Side-chain replacements in an antibody Fv directed at a CxxH/CxxC protein

The target was a CxxH/CxxC protein from Bacillales, with the sequence: MGYNKINTIMKGFLSMIYCCLDDVDLALEAIVDKTQLAPVIDQIPKEEQLSTRCEYCGAPAVYIVTNSHSHTECGQ

The starting Fv, numbered sequentially along its heavy (H:) and light (L:) chains, was: VH: EVQLQQSGAELVRPGASVKLSCTASGFTITSSYIHWVKQRPEQGLEWIGRIDVEKGYTRYAPKFQDKATITADTSSNTAYLQLSSLTSEDTAVYYCTRDDEDTIGKLDYWGQGTTLTVSS VL: DIQMTQTTSSLSASLGDRVTISCRASQDVDGYLNWYQQKPDGTVKLLIYYADNLESGVPSRFSGSGSGTDYSLTISNLEQEDIATYFCQQSGSSYVTFGGGTKLEIK

All structures and binding changes described here were predicted by a computational model rather than measured.

The first design carried H:G105D in CDR-H3, where the glycine only grazed Arg53 of the target (target residues carry no prefix). This replacement was predicted to be highly detrimental to binding. The complex could no longer be placed with confidence, perhaps because a carboxylate is costly to bury in this spot, even near an arginine.

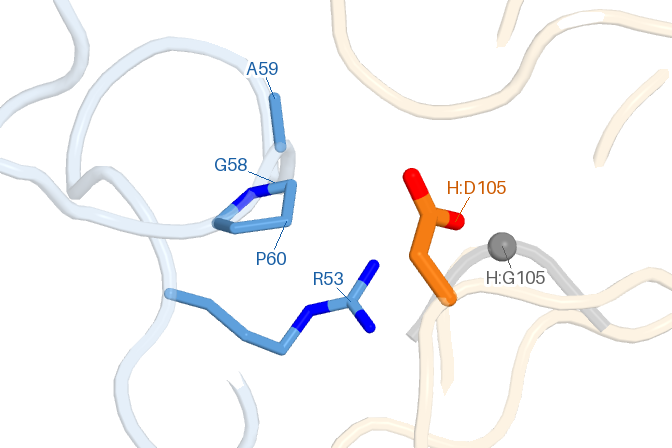
H:G105D beside target Arg53, Gly58, Ala59 and Pro60, with the old residue in gray, the new one in orange and the target in blue. Throughout, dashed lines are the polar contacts of just the one model drawn; the description keeps to bonds found in a majority of the models.

The next design combined H:Y33R in CDR-H1 with H:I104K in CDR-H3. The tyrosine had rested on Arg53 and Gly58, and the isoleucine on Ser51, Thr52, Arg53 and Pro60. The pair roughly matched the running best, still the starting Fv, in predicted binding and was not kept. The pose shifted, leaving H:Arg33 brushing Tyr56 and H:Lys104 against Gly58. CDR-H2 lost its bonds to Glu55 and the Cys57 backbone but gained contacts with Tyr56, Leu26 and the Asp22 backbone, which may have compensated.

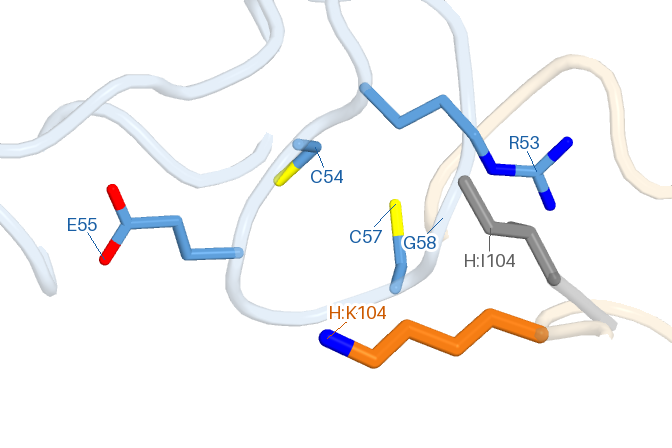
H:I104K near target Arg53, Glu55, Cys57 and Gly58, with the old binder laid onto the new pose.

H:I104Q was then evaluated with L:S91L, changing the same isoleucine and a CDR-L3 serine that lay just within reach of Pro60. The result was a far looser predicted binder than the running best. No reliable pose emerged. Lost nonpolar packing or crowding by the leucine could have been responsible, but the two were not separated.

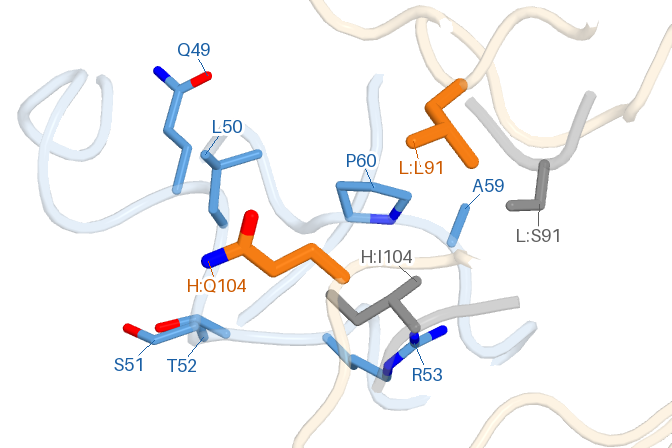
H:I104Q and L:S91L with target Leu50, Ser51, Thr52, Arg53 and Pro60.

Another design paired H:Y57L, at a CDR-H2 tyrosine lying against Glu55 and Tyr56, with L:S91E at the serine near Pro60. With these swapped in, the binder ended up weaker in the prediction. Its placement was uncertain. Leucine may have been too short and nonpolar for the surface around Glu55, although the added glutamate could equally have been at fault.

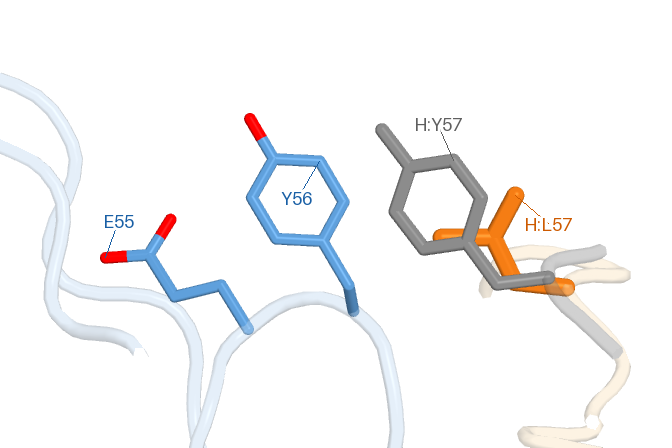
H:Y57L next to target Glu55 and Tyr56.

Applied alone to the serine at the edge of Pro60, L:S91A was predicted to be neutral for binding and was not retained. Alanine made the same faint contact, suggesting that the hydroxyl contributed little.

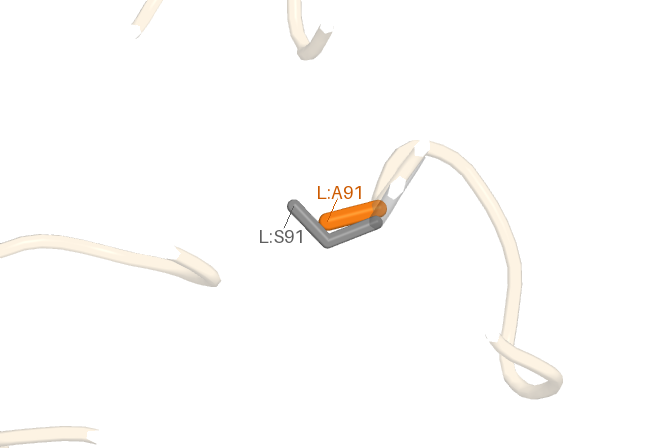
L:S91A, with no target residue close enough to be drawn.

H:Y57H put a smaller ring in place of the tyrosine that covered Glu55 and Tyr56. This design underperformed the running best in predicted binding. It gave no dependable pose. Aromatic character alone was evidently insufficient, and the reach of the side chain may have mattered more.

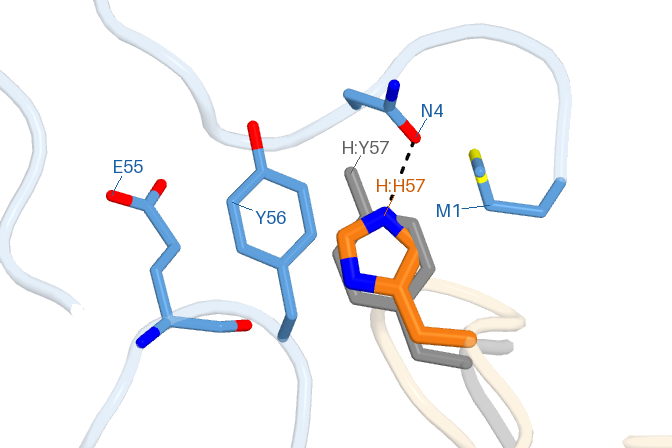
H:Y57H with target Glu55 and Tyr56, along with Met1 and Asn4.

H:G105I was evaluated together with L:S93R in CDR-L3, where the original residues had only skimmed Arg53 and Ala59, respectively. The resulting Fv was predicted to bind much more tightly and became the running best. H:Ile105 packed against Arg53 and Pro60, taking over contacts that H:Ile104 gave up. L:Arg93 lay against Leu21 and formed a salt bridge with Asp22, and L:Ser94 now hydrogen-bonded to Asp22 through its backbone, while the salt bridge from H:Lys55 to Glu55 was lost. Unlike aspartate, isoleucine plausibly suited the proline ring and the aliphatic stem of Arg53, and the new arginine complemented an acidic loop. Neither replacement could be credited alone.

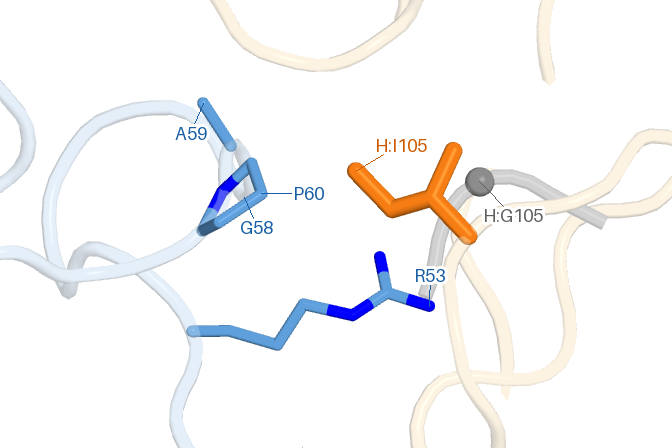
H:G105I against target Arg53, Gly58, Ala59 and Pro60.

On this background, H:R50F and H:R59N removed two CDR-H2 arginines. The former had donated a hydrogen bond to the Cys57 backbone, and the latter had paired with Asp23 and leaned on Cys57. With both exchanged, the Fv ended up a much weaker predicted binder. The model found no convincing pose. Phenylalanine cannot donate that hydrogen bond and asparagine cannot form a salt bridge, so either loss might have contributed.

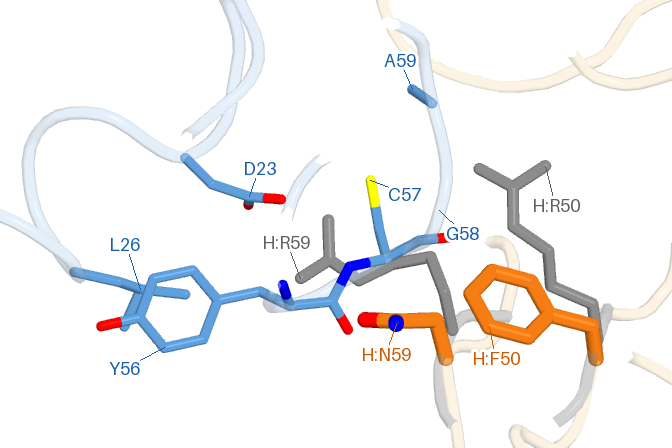
H:R59N and H:R50F laid onto the earlier pose, near target Asp23, Tyr56, Cys57 and Gly58.

L:S91V returned to the serine bordering Pro60. It was predicted to be beneficial and was carried into the running best. Valine still scarcely reached Pro60, so the contacts did not explain the gain. A compact branched side chain may have steadied the surrounding loops.

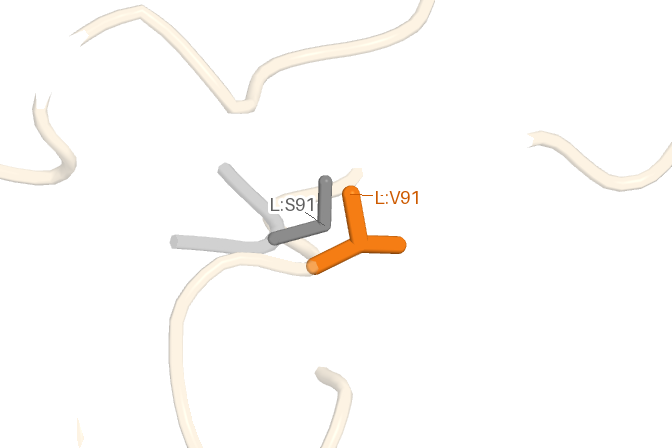
L:S91V, shown without target residues because none lies near enough.

The following design carried H:R50K and L:S94T. The arginine had bonded to the Cys57 backbone and touched Gly58, while the serine had packed against Asp22 and bonded to it through its own backbone. This Fv was on a par with the running best in modelled binding and was set aside. Both hydrogen bonds survived, and both new side chains touched Cys57, as might be expected of replacements that preserve the original chemistry.

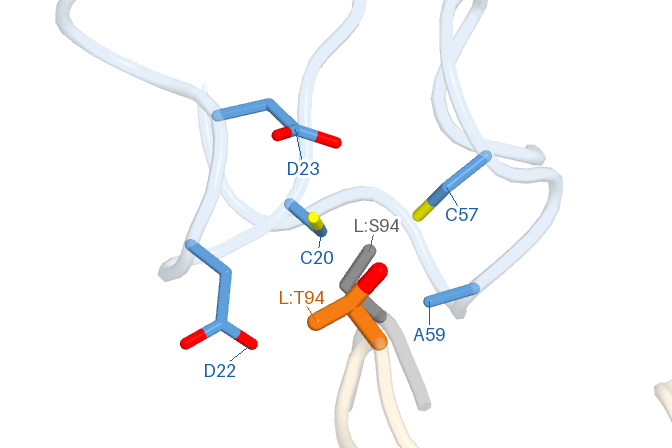
L:S94T near target Cys20, Asp22, Asp23 and Cys57.

L:Y50N was evaluated at a CDR-L2 tyrosine that, in the running best, hydrogen-bonded to Lys46 and lay against Leu50. The product was predicted to be a far looser binder. Asparagine lost the hydrogen bond and hardly reached Leu50, probably being too short and polar to cover this helical patch.

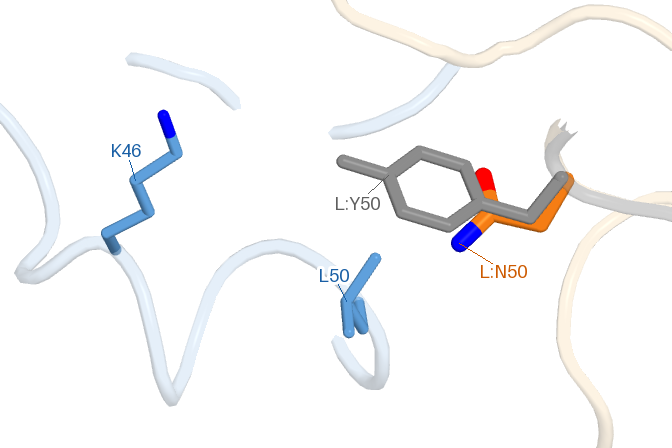
L:Y50N facing target Lys46 and Leu50.

The same replacement, L:Y50N, was next combined with L:D30L, which removed a CDR-L1 salt bridge to Lys46. With both in place, predicted binding ended up much weaker than in the running best. L:Leu30 made only glancing contact with Leu21 and Val62, and L:Asn50 with Leu50, leaving Lys46 without either partner. Since L:Y50N had caused a large loss alone, the cost of L:D30L remained unclear.

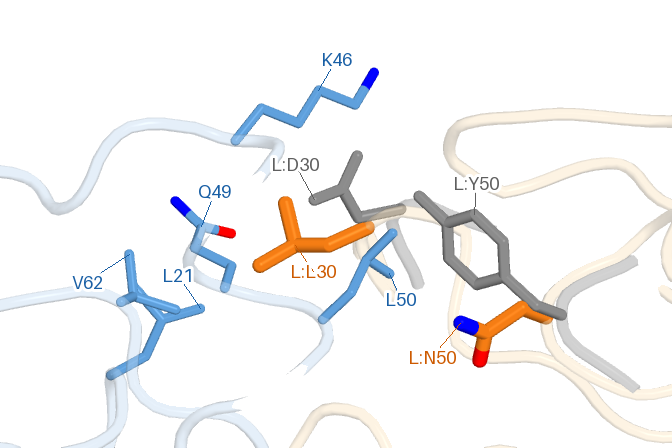
L:D30L and L:Y50N among target Leu21, Lys46, Leu50 and Val62.

H:Y57R was applied with H:E101A in CDR-H3. By this stage the tyrosine only brushed Glu55 and Tyr56, and the glutamate was marginally in contact with Arg53. The pair was predicted to benefit binding and defined a new running best. H:Arg57 hydrogen-bonded to the Glu55 backbone and packed on Tyr56, whereas H:Ala101 remained peripheral. A long hydrogen-bond donor may have reached what leucine and histidine could not, although a contribution from the alanine was not excluded.

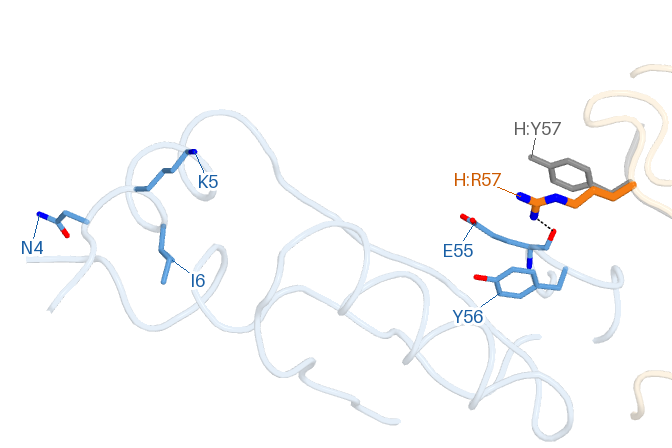
H:Y57R beside target Glu55 and Tyr56, with Asn4, Lys5 and Ile6 nearby.

H:D100Y and H:T103A altered two CDR-H3 residues whose backbones hydrogen-bonded to Arg53. The design carrying them matched the running best in computed binding and was not adopted. Both bonds persisted, presumably because they did not depend on the side chains. H:Arg57 also gained a salt bridge to Glu55, with no evident net benefit.

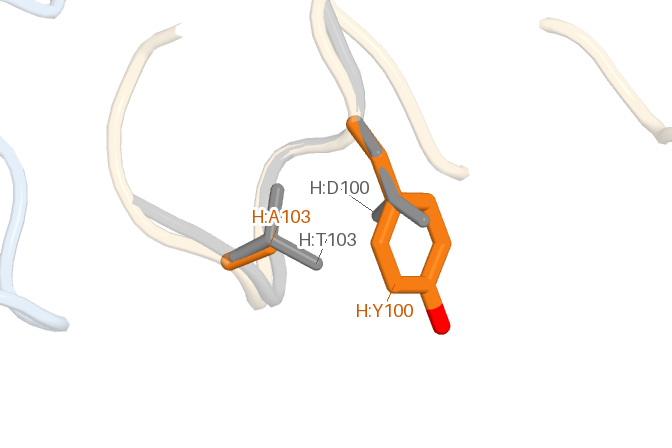
H:T103A and H:D100Y, with no target residue within drawing distance.

H:T103A, at the same backbone contact with Arg53, was also evaluated with H:I34V, a CDR-H1 position that had no consistent contact with the target. The Fv was predicted to bind about as tightly as the running best, which stayed in place. The backbone bond again held and the valine stayed clear of the target, consistent with neither side chain being needed for recognition.

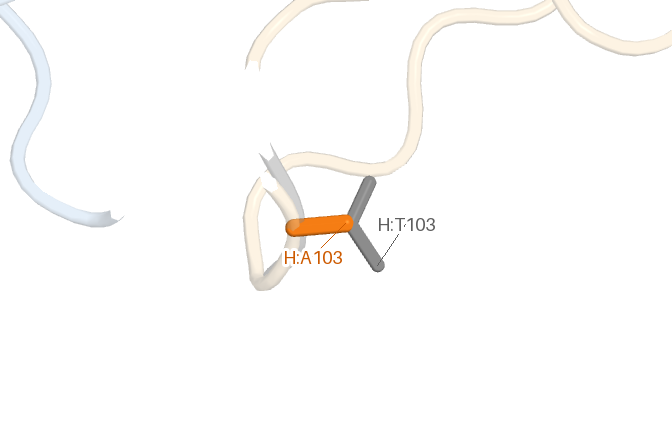
H:T103A, for which no target residue is near enough to show.

H:I104F enlarged the isoleucine, which now rested on Leu50. With phenylalanine swapped in, the Fv was expected to bind much like the running best, and the replacement was not kept. The ring also lay on Leu50, and L:Tyr32 gained a hydrogen bond to Gln49. Either hydrophobic side chain seemed adequate here.

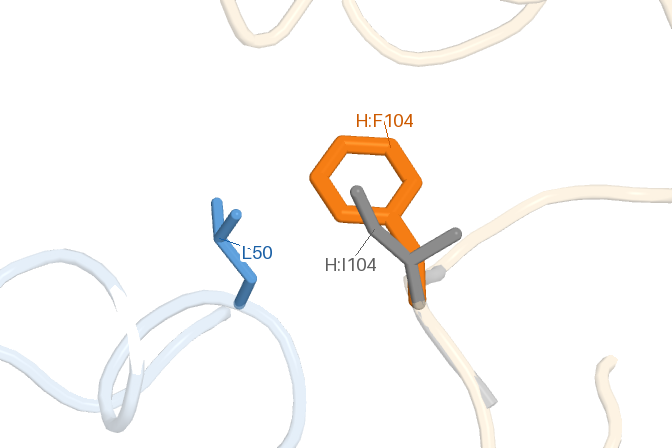
H:I104F against target Leu50.

The best design overall carried H:Y57R, H:E101A, H:G105I, L:S91V and L:S93R. It had a confidently modelled interface and was predicted to bind far better than the starting Fv. Its sequence was: VH: EVQLQQSGAELVRPGASVKLSCTASGFTITSSYIHWVKQRPEQGLEWIGRIDVEKGRTRYAPKFQDKATITADTSSNTAYLQLSSLTSEDTAVYYCTRDDADTIIKLDYWGQGTTLTVSS VL: DIQMTQTTSSLSASLGDRVTISCRASQDVDGYLNWYQQKPDGTVKLLIYYADNLESGVPSRFSGSGSGTDYSLTISNLEQEDIATYFCQQVGRSYVTFGGGTKLEIK

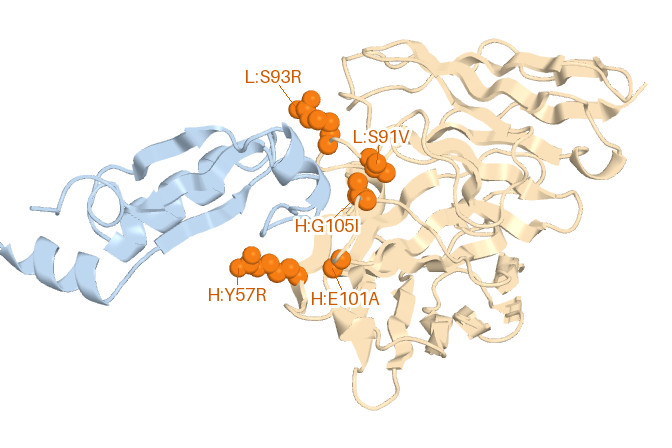
The whole final complex, with the target in pale blue, the binder in pale orange and the side chains that differ from the start as orange spheres.

Taken together, the predictions favored long, basic hydrogen-bond donors along the target's loops: arginine at L:93 and H:59 for Asp22 and Asp23, arginine at H:57 for the Glu55 backbone, and arginine or lysine at H:50 for the Cys57 backbone. Arg53 was held by a salt bridge from H:Asp99, packing from H:Tyr33 and H:Ile105, and backbone bonds from H:100 and H:103, whose side chains could vary. Pro60 and Leu50 were best served by nonpolar cover from H:Ile105, L:Tyr32, L:Tyr50 and isoleucine or phenylalanine at H:104, with valine preferred at the nearby L:91 and with L:Asp30 pairing with Lys46. The predictions argued against aspartate at H:105, histidine at H:57, shortening L:Tyr50 to asparagine, and removing the basic side chains at H:50 and H:59 together.